Fitting a nanobody to an arginine-rich site on a bacterial antitoxin

An arginine asks two things of a binding partner: its charged tip needs polar company, while its hydrocarbon stem needs cover. This site on a bacterial antitoxin displays several arginines among proline, tyrosine and aliphatic side chains, largely on loops. A binder must reconcile charge pairing with close packing in a small space.

The target sequence is: MPTKEERLMDEQLWQRITMDPKVMVGKPVIRGTRVPVELIVRMLAQGIPEGDILREYPRLQPEDIRAALTYAARVLAQEDVFPLSTPA

The starting nanobody is: EVQLAESGGGLVEPGGSLRLSCAASGRSVSDMDMGWGRQAPGKQRELVATIDIDGSTDYVDSVKGRFTISRDNAKNTVYLQMNSLKPEDTAVYYCNAEWYDDSGDFPASWGQGTQVTVSS

In silico complex, binder last:
């Protein structure tokens, strides 16, 4: 079970991602950039180290890498991370 | 493919000014997120100024009020005006671009760099 601190961190990371239909047809991107979340996940899957990703895409912050992974995990799990959606 | 060519670096005294130029080819600078990064000896490259496709600019705190990024769409060139230069600004300065290509991928490009040395 994730701790309260882990859930708060996940919520902060989630807020780093946005989907705006006017930005790349609504693809999930890192907020404040046009870098697609799927690009970050793909680079990690290819074994590219986090430091090399940040060097190549300098608008990203280290937290954006973790946010991309958090987003992917939630989508795959169809996880409800908001309290209003948690069964009482 | 997008190619970036920096120029305008050199040796300057503290308090001096330089203007860096980044000539782009292969794509309009108005269609790319452009920026300037710098890498000092023994340090990681850091982005110092950006201008995105809608013209919005951003700067790291250490250069705010001293550096100005701008672009000239007709010349397909991005500039970095550097005023009140300090020895800490000594670095190789690199032009950067990120864009969506026709395939929907999001590539990035860096130029070869231009040396700026601030020394008395």
């Amino acid at each position: 079970m994730p701790t309260k601190e882990e859930r708060l961190m996940d919520e902060q990371l989630w807020q780093r991602i946005t989907m705006d239909p006017k930005v790349m047809v609504g693809k999930p991107v890192i907020r404040g950039t046009r870098v697609p979340v799927e690009l970050i996940v793909r680079m990690l899957a290819q074994g590219i180290p986090e430091g090399d990703i940040l060097r190549e895409y300098p608008r990203l912050q280290p937290e954006d890498i973790r946010a991309a992974l958090t987003y992917a995990a939630r989508v795959l799990a169809q996880e409800d991370v908001f309290p209003l959606s948690t069964p009482a | 493919e997008v190619q970036l060519a920096e120029s305008g670096g050199g040796l300057v005294e503290p308090g001096g000014s330089l203007r860096l130029s980044c000539a782009a080819s292969g794509r309009s600078v108005s269609d790319m997120d452009m920026g300037w990064g710098r890498q000092a000896p023994g340090k990681q490259r850091e982005l110092v100024a950006t201008i995105d496709i809608d013209g919005s600019t951003d700067y790291v705190d250490s250069v705010k009020g001293r550096f100005t990024i701008s672009r000239d769409n007709a010349k397909n060139t991005v500039y970095l005006q550097m005023n009140s230069l300090k020895p800490e600004d000594t670095a190789v300065y690199y032009c950067n671009a990120e864009w969506y290509d026709d395939s929907g991928d999001f590539p990035a490009s860096w130029g070869q760099g231009t040396q700026v040395t601030v020394s008395s």

All structures and outcomes here come from computation, and none has been measured. Residues are numbered sequentially along each chain rather than by an antibody scheme. Every edit is to the binder, and each variant is compared with the template, the best design up to that point.

At the outset, binder Asp33, Glu98 and Asp105 form salt bridges with target Arg34, Arg59 and Arg42, respectively. Binder Phe106 lies against target Arg34, Val35, Pro36, Leu39 and Tyr57, while framework residues Leu47 and Trp110 cover target Pro58.

The Gly35Asp variant, edited in CDR1, is predicted to bind about as strongly as the template. Glycine only grazes target Arg59, whereas aspartate forms a salt bridge with it and also rests against target Pro58. However, binder Asp33 and Asn96 lose their hydrogen bonds to that arginine, so gains and losses may cancel. Gly35 stays.

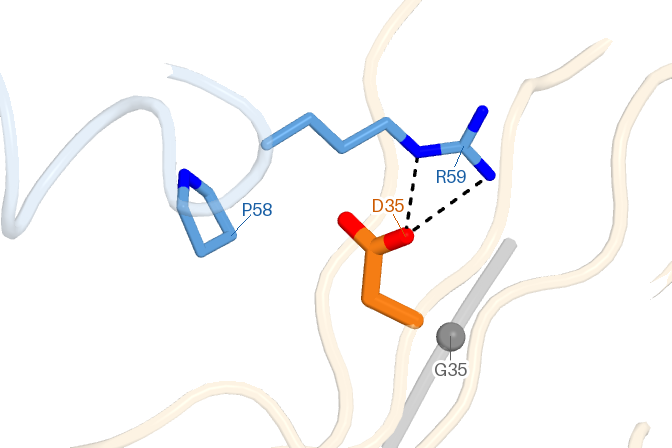
Gly35Asp beside target Pro58 and Arg59, with the old side chain gray, the new one orange and target residues blue. Each close-up shows one of several predicted models, with close polar atoms joined by dashes; the discussion ignores those that don't recur across predictions.

For Glu98Asn, in CDR3, the modelled interface is likely worse than the template's. Glutamate lies along target Tyr57 and Arg59 and pairs with the arginine's charge. The shorter, neutral asparagine keeps the tyrosine contact but offers the arginine only a hydrogen bond, apparently a poor substitute.

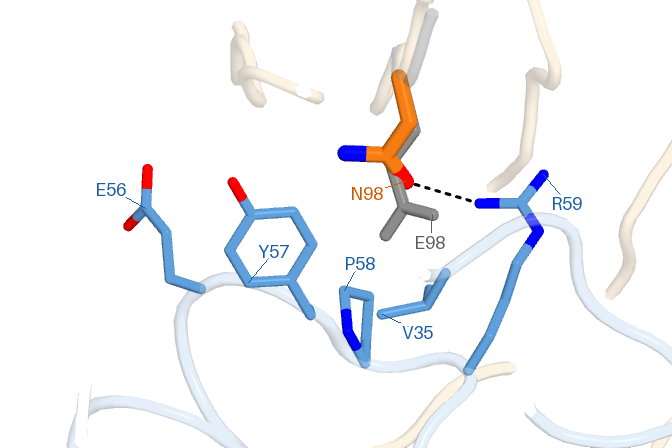
Glu98Asn with target Tyr57, Arg59 and their neighbours.

Met34Phe, in CDR1, leaves computed binding level with the template. Either residue hydrogen-bonds to target Arg59 through its backbone, which may explain why the side chain matters little. Binder Asp33 loses its own backbone bond to that arginine at no evident cost. Met34 is retained.

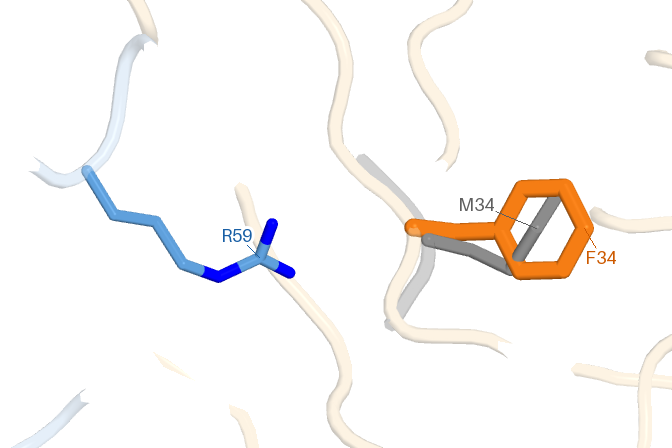
Met34Phe near target Arg59.

The variant combining Ile53Pro in CDR2 and Ala108Ile in CDR3 is expected to bind less strongly than the template. Proline gives up most of the contact that Ile53 makes with target Arg34, while Ile108 extends alanine's contact with target Tyr57 to Glu56. Uncovering the arginine could be the cost, but the two effects cannot be separated.

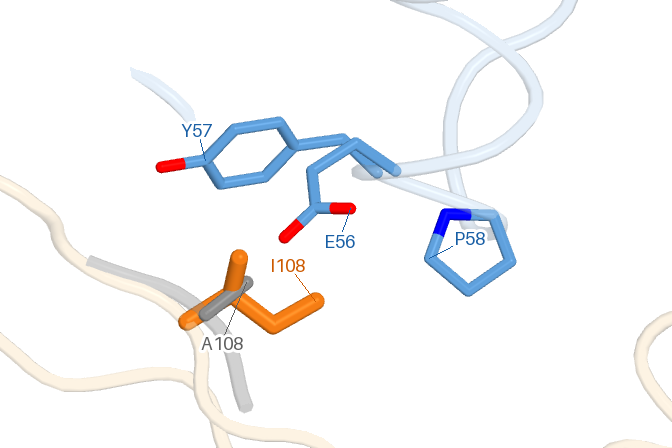
Ala108Ile with target Glu56, Tyr57 and Pro58.

With Asp33Trp and Met34Leu, both in CDR1, the predicted interface is likely poorer than the template's. Tryptophan lies against target Arg34 but cannot replace aspartate's salt bridge, and both positions lose their backbone bonds to target Arg59. Binder Asp52 takes over the pairing with Arg34, yet Ile53, Tyr100 and Phe106 each shed a contact, suggesting a wider disturbance.

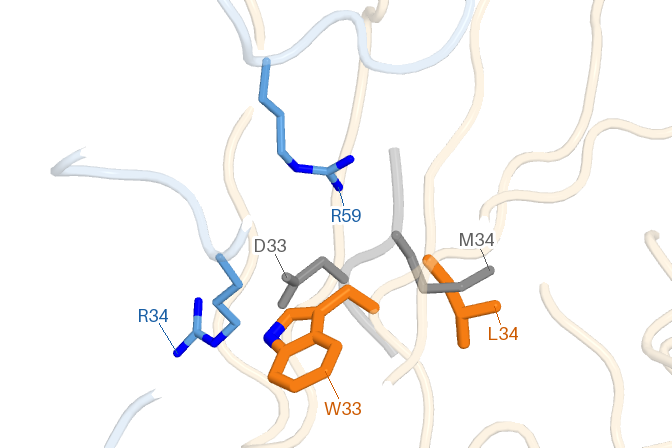
Asp33Trp and Met34Leu with target Arg34 and Arg59.

Tyr100Asp with Phe106Ser, both in CDR3, lowers computed binding relative to the template. Tyr100 normally covers target Met24, Arg34 and Pro36 and hydrogen-bonds to the Arg34 backbone, while Phe106 covers the adjoining patch. Two small polar residues probably cannot bury this surface, although the variant has no reliable pose from which to judge.

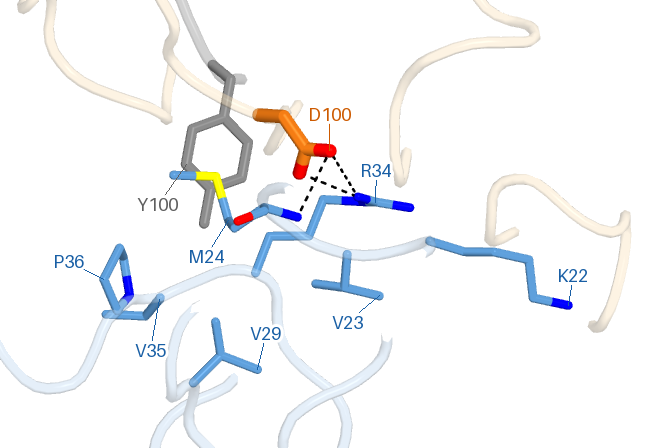
Tyr100Asp with target Met24, Arg34, Pro36 and nearby residues.

The Glu98Tyr variant appears in the model to bind more weakly than the template. Tyrosine still touches target Tyr57 and adds a hydrogen bond to the target Glu56 backbone, but abandons target Arg59, as does binder Asn96. A new salt bridge from binder Asp33 to Arg59 seems not to compensate. As with asparagine, removing the charge at position 98 looks costly.

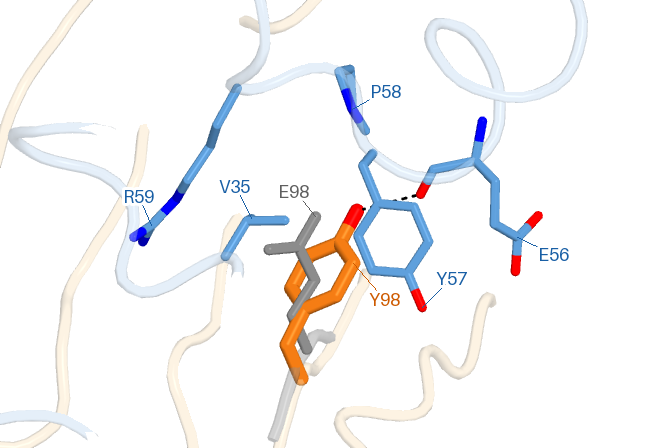
Glu98Tyr with target Glu56, Tyr57, Pro58 and Arg59.

For Thr50Asp, in CDR2, the predicted interface is likely better than the template's. Threonine scarcely reaches target Arg59, while aspartate forms a salt bridge with it. Unlike the aspartate at position 35, this one displaces no existing contact, which plausibly explains the difference. Asp50 enters the template.

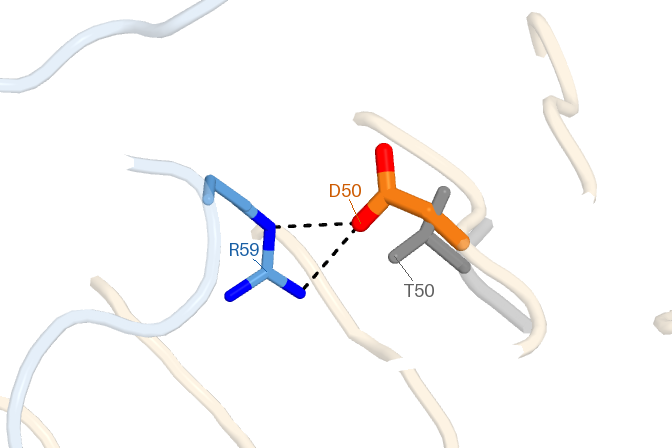
Thr50Asp beside target Arg59.

Glu98Trp with Phe106Tyr is unfavorable for computed binding against this new template. Tyr106 reproduces phenylalanine's contacts. Trp98 rests on target Tyr57 and Pro58 and bonds to the Glu56 backbone, but forfeits the salt bridge to target Arg59, which also loses contact with binder Met34, Leu47 and Asn96. Position 98 is the likelier culprit, though this pair does not isolate it.

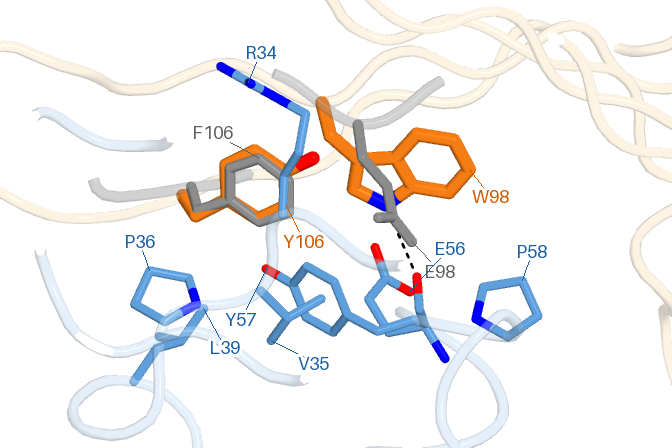
Glu98Trp and Phe106Tyr with target Arg34, Val35, Pro36, Leu39, Glu56, Tyr57 and Pro58.

The variant carrying Met32Ser in CDR1 and Gly104Arg in CDR3 is predicted to bind far less strongly than the template. Met32 only brushes target Arg34, and Gly104 is similarly marginal to target Met24 and Lys27. These contacts do not explain so large a loss, and no dependable pose emerges. Arginine might be repelled by the basic site, or the loop might need glycine's flexibility.

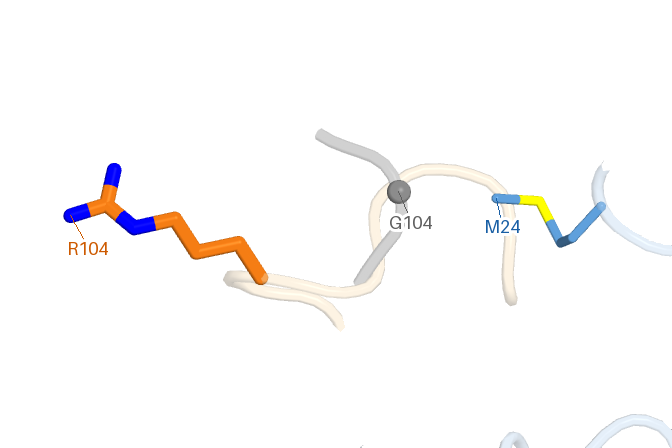
Gly104Arg near target Met24, with the variant laid onto the template's pose.

With Asp33Pro and Ala108Gly, the modelled interface is likely much worse than the template's, and its geometry is uncertain. Proline removes the carboxylate that pairs with target Arg34 and constrains the CDR1 backbone. Glycine removes the methyl group resting on target Glu56 and Tyr57. Either edit could contribute.

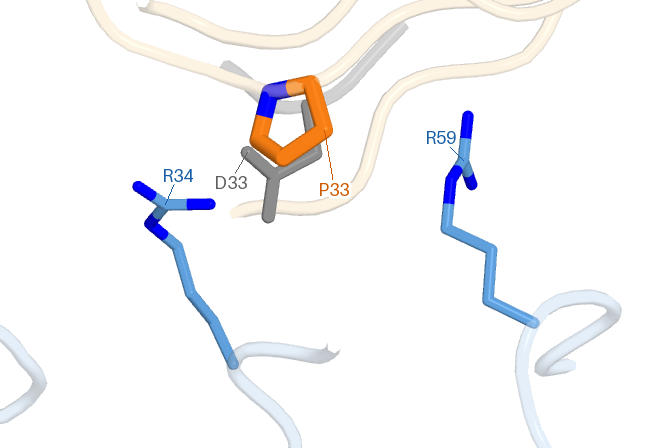
Asp33Pro with target Arg34 and Arg59.

Met32Tyr with Glu98Met brings a large fall in computed binding from the template, again without a trustworthy pose. Methionine approximates glutamate's length but cannot form its salt bridge with target Arg59. Tyr32 adds a ring at the margin of target Arg34, and its share of the loss is unknown.

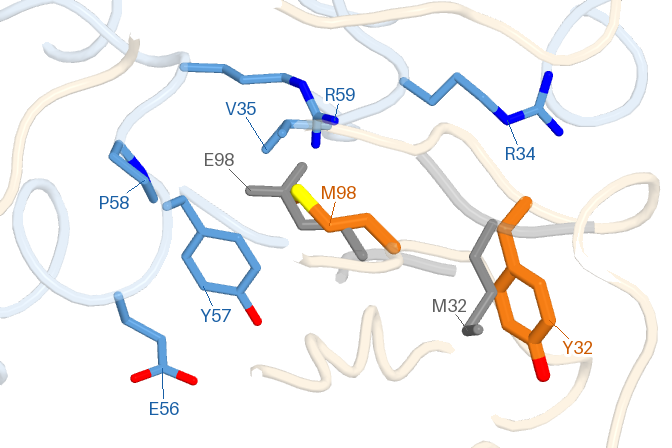
Met32Tyr and Glu98Met with target Arg34, Tyr57, Arg59 and their neighbours.

The Asn96His variant, edited in CDR3, is expected to bind more strongly than the template. Histidine preserves asparagine's contact with target Pro58 and hydrogen bond to Arg59, and also bonds to the target Glu56 backbone. Binder Trp110 gains a bond to the target Arg55 backbone. These additions seem to outweigh the loss of the Asp50 salt bridge and of binder Glu98's contact with target Tyr57. His96 is carried forward.

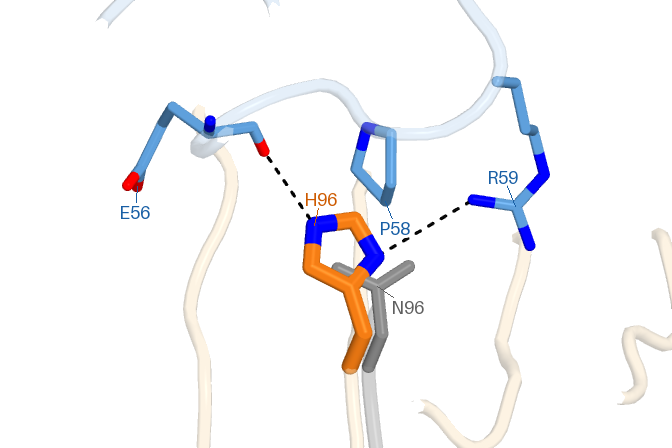
Asn96His with target Glu56, Pro58 and Arg59.

For Pro107Leu, in CDR3, the predicted interface is likely worse than the template's. Neither residue makes much contact with target Tyr57. Binder Glu98 regains that tyrosine, but binder Asp105 loses its salt bridge to target Arg42. Proline's ring may serve indirectly, holding the loop so that Asp105 can reach its partner.

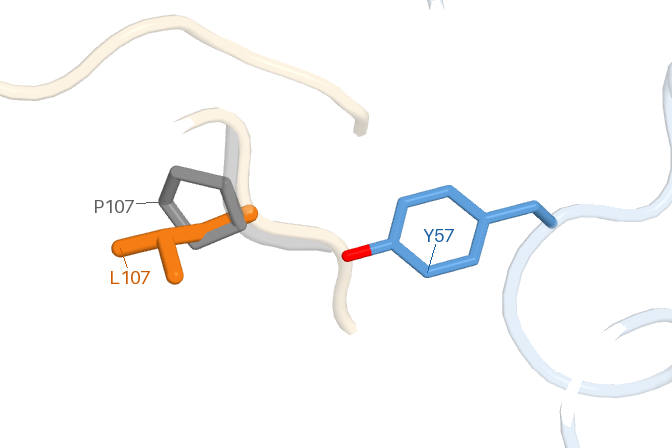
Pro107Leu near target Tyr57.

Tyr100Val with Phe106Tyr improves computed binding over the template. Valine keeps only the contact with target Met24, surrendering those with target Arg34 and Pro36 and the hydrogen bond. Tyr106 matches phenylalanine's contacts, and binder Glu98 settles back against target Tyr57. The contacts do not readily explain the gain, though a compact, branched residue may suit the loop better. Both edits join the template.

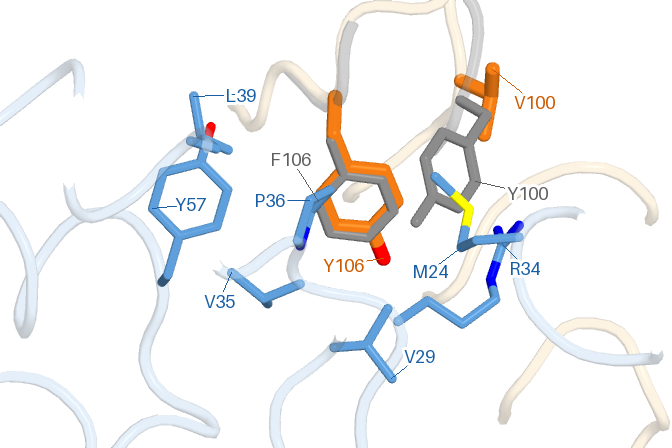
Tyr100Val and Phe106Tyr with target Met24, Arg34, Val35, Pro36, Leu39 and Tyr57.

The reverse edit Tyr106Phe gives a variant predicted to bind about as strongly as the template. Both rings cover target Arg34, Val35, Pro36, Leu39 and Tyr57, and both residues bond to Tyr57 through their backbone. The hydroxyl thus appears dispensable, which points to Val100 as the source of the preceding gain. Tyr106 stays.

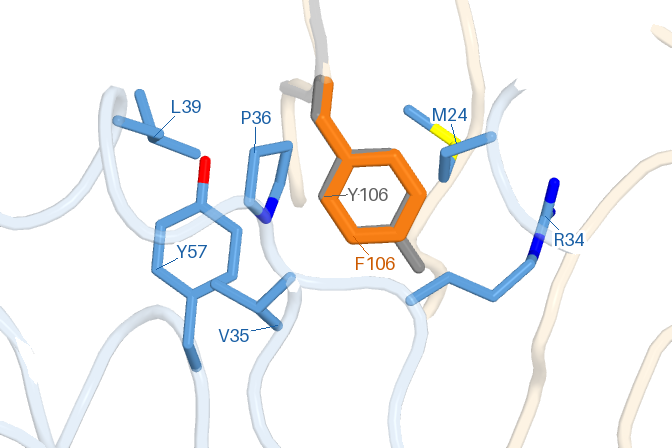
Tyr106Phe with target Met24, Arg34, Val35, Pro36, Leu39 and Tyr57.

The best design overall carries Thr50Asp, Asn96His, Tyr100Val and Phe106Tyr. It has a confidently modelled interface and is predicted to bind far better than the starting nanobody. Its sequence is: EVQLAESGGGLVEPGGSLRLSCAASGRSVSDMDMGWGRQAPGKQRELVADIDIDGSTDYVDSVKGRFTISRDNAKNTVYLQMNSLKPEDTAVYYCHAEWVDDSGDYPASWGQGTQVTVSS

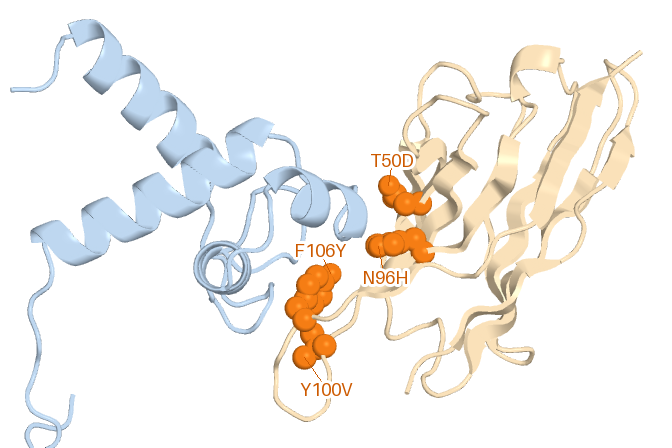
The final complex, with the target pale blue, the binder pale orange and the side chains that differ from the start as orange spheres.

The predictions favor a binder whose acidic residues meet the target's arginines: Glu98 at Arg59, Asp33 at Arg34 and Asp105 at Arg42. Glu98 has the clearest support, since every variant replacing it fares worse. Aspartate is also favored at binder position 50, although in the final model it simply rests against target Arg59. Around these charges, the models prefer phenylalanine or tyrosine at binder position 106 over the nonpolar patch, valine at 100 against target Met24, and histidine at 96, which ends up on target Pro58 and bonded to the Glu56 backbone.

The predictions discourage trading the bridging carboxylates for bulk, replacing Pro107, or making positions 100 and 106 both small and polar. Binder Met32, Ile53, Gly104 and Ala108 are more safely left alone, though they change only in paired edits. An added contact, even a salt bridge, brings no assured benefit when it displaces others.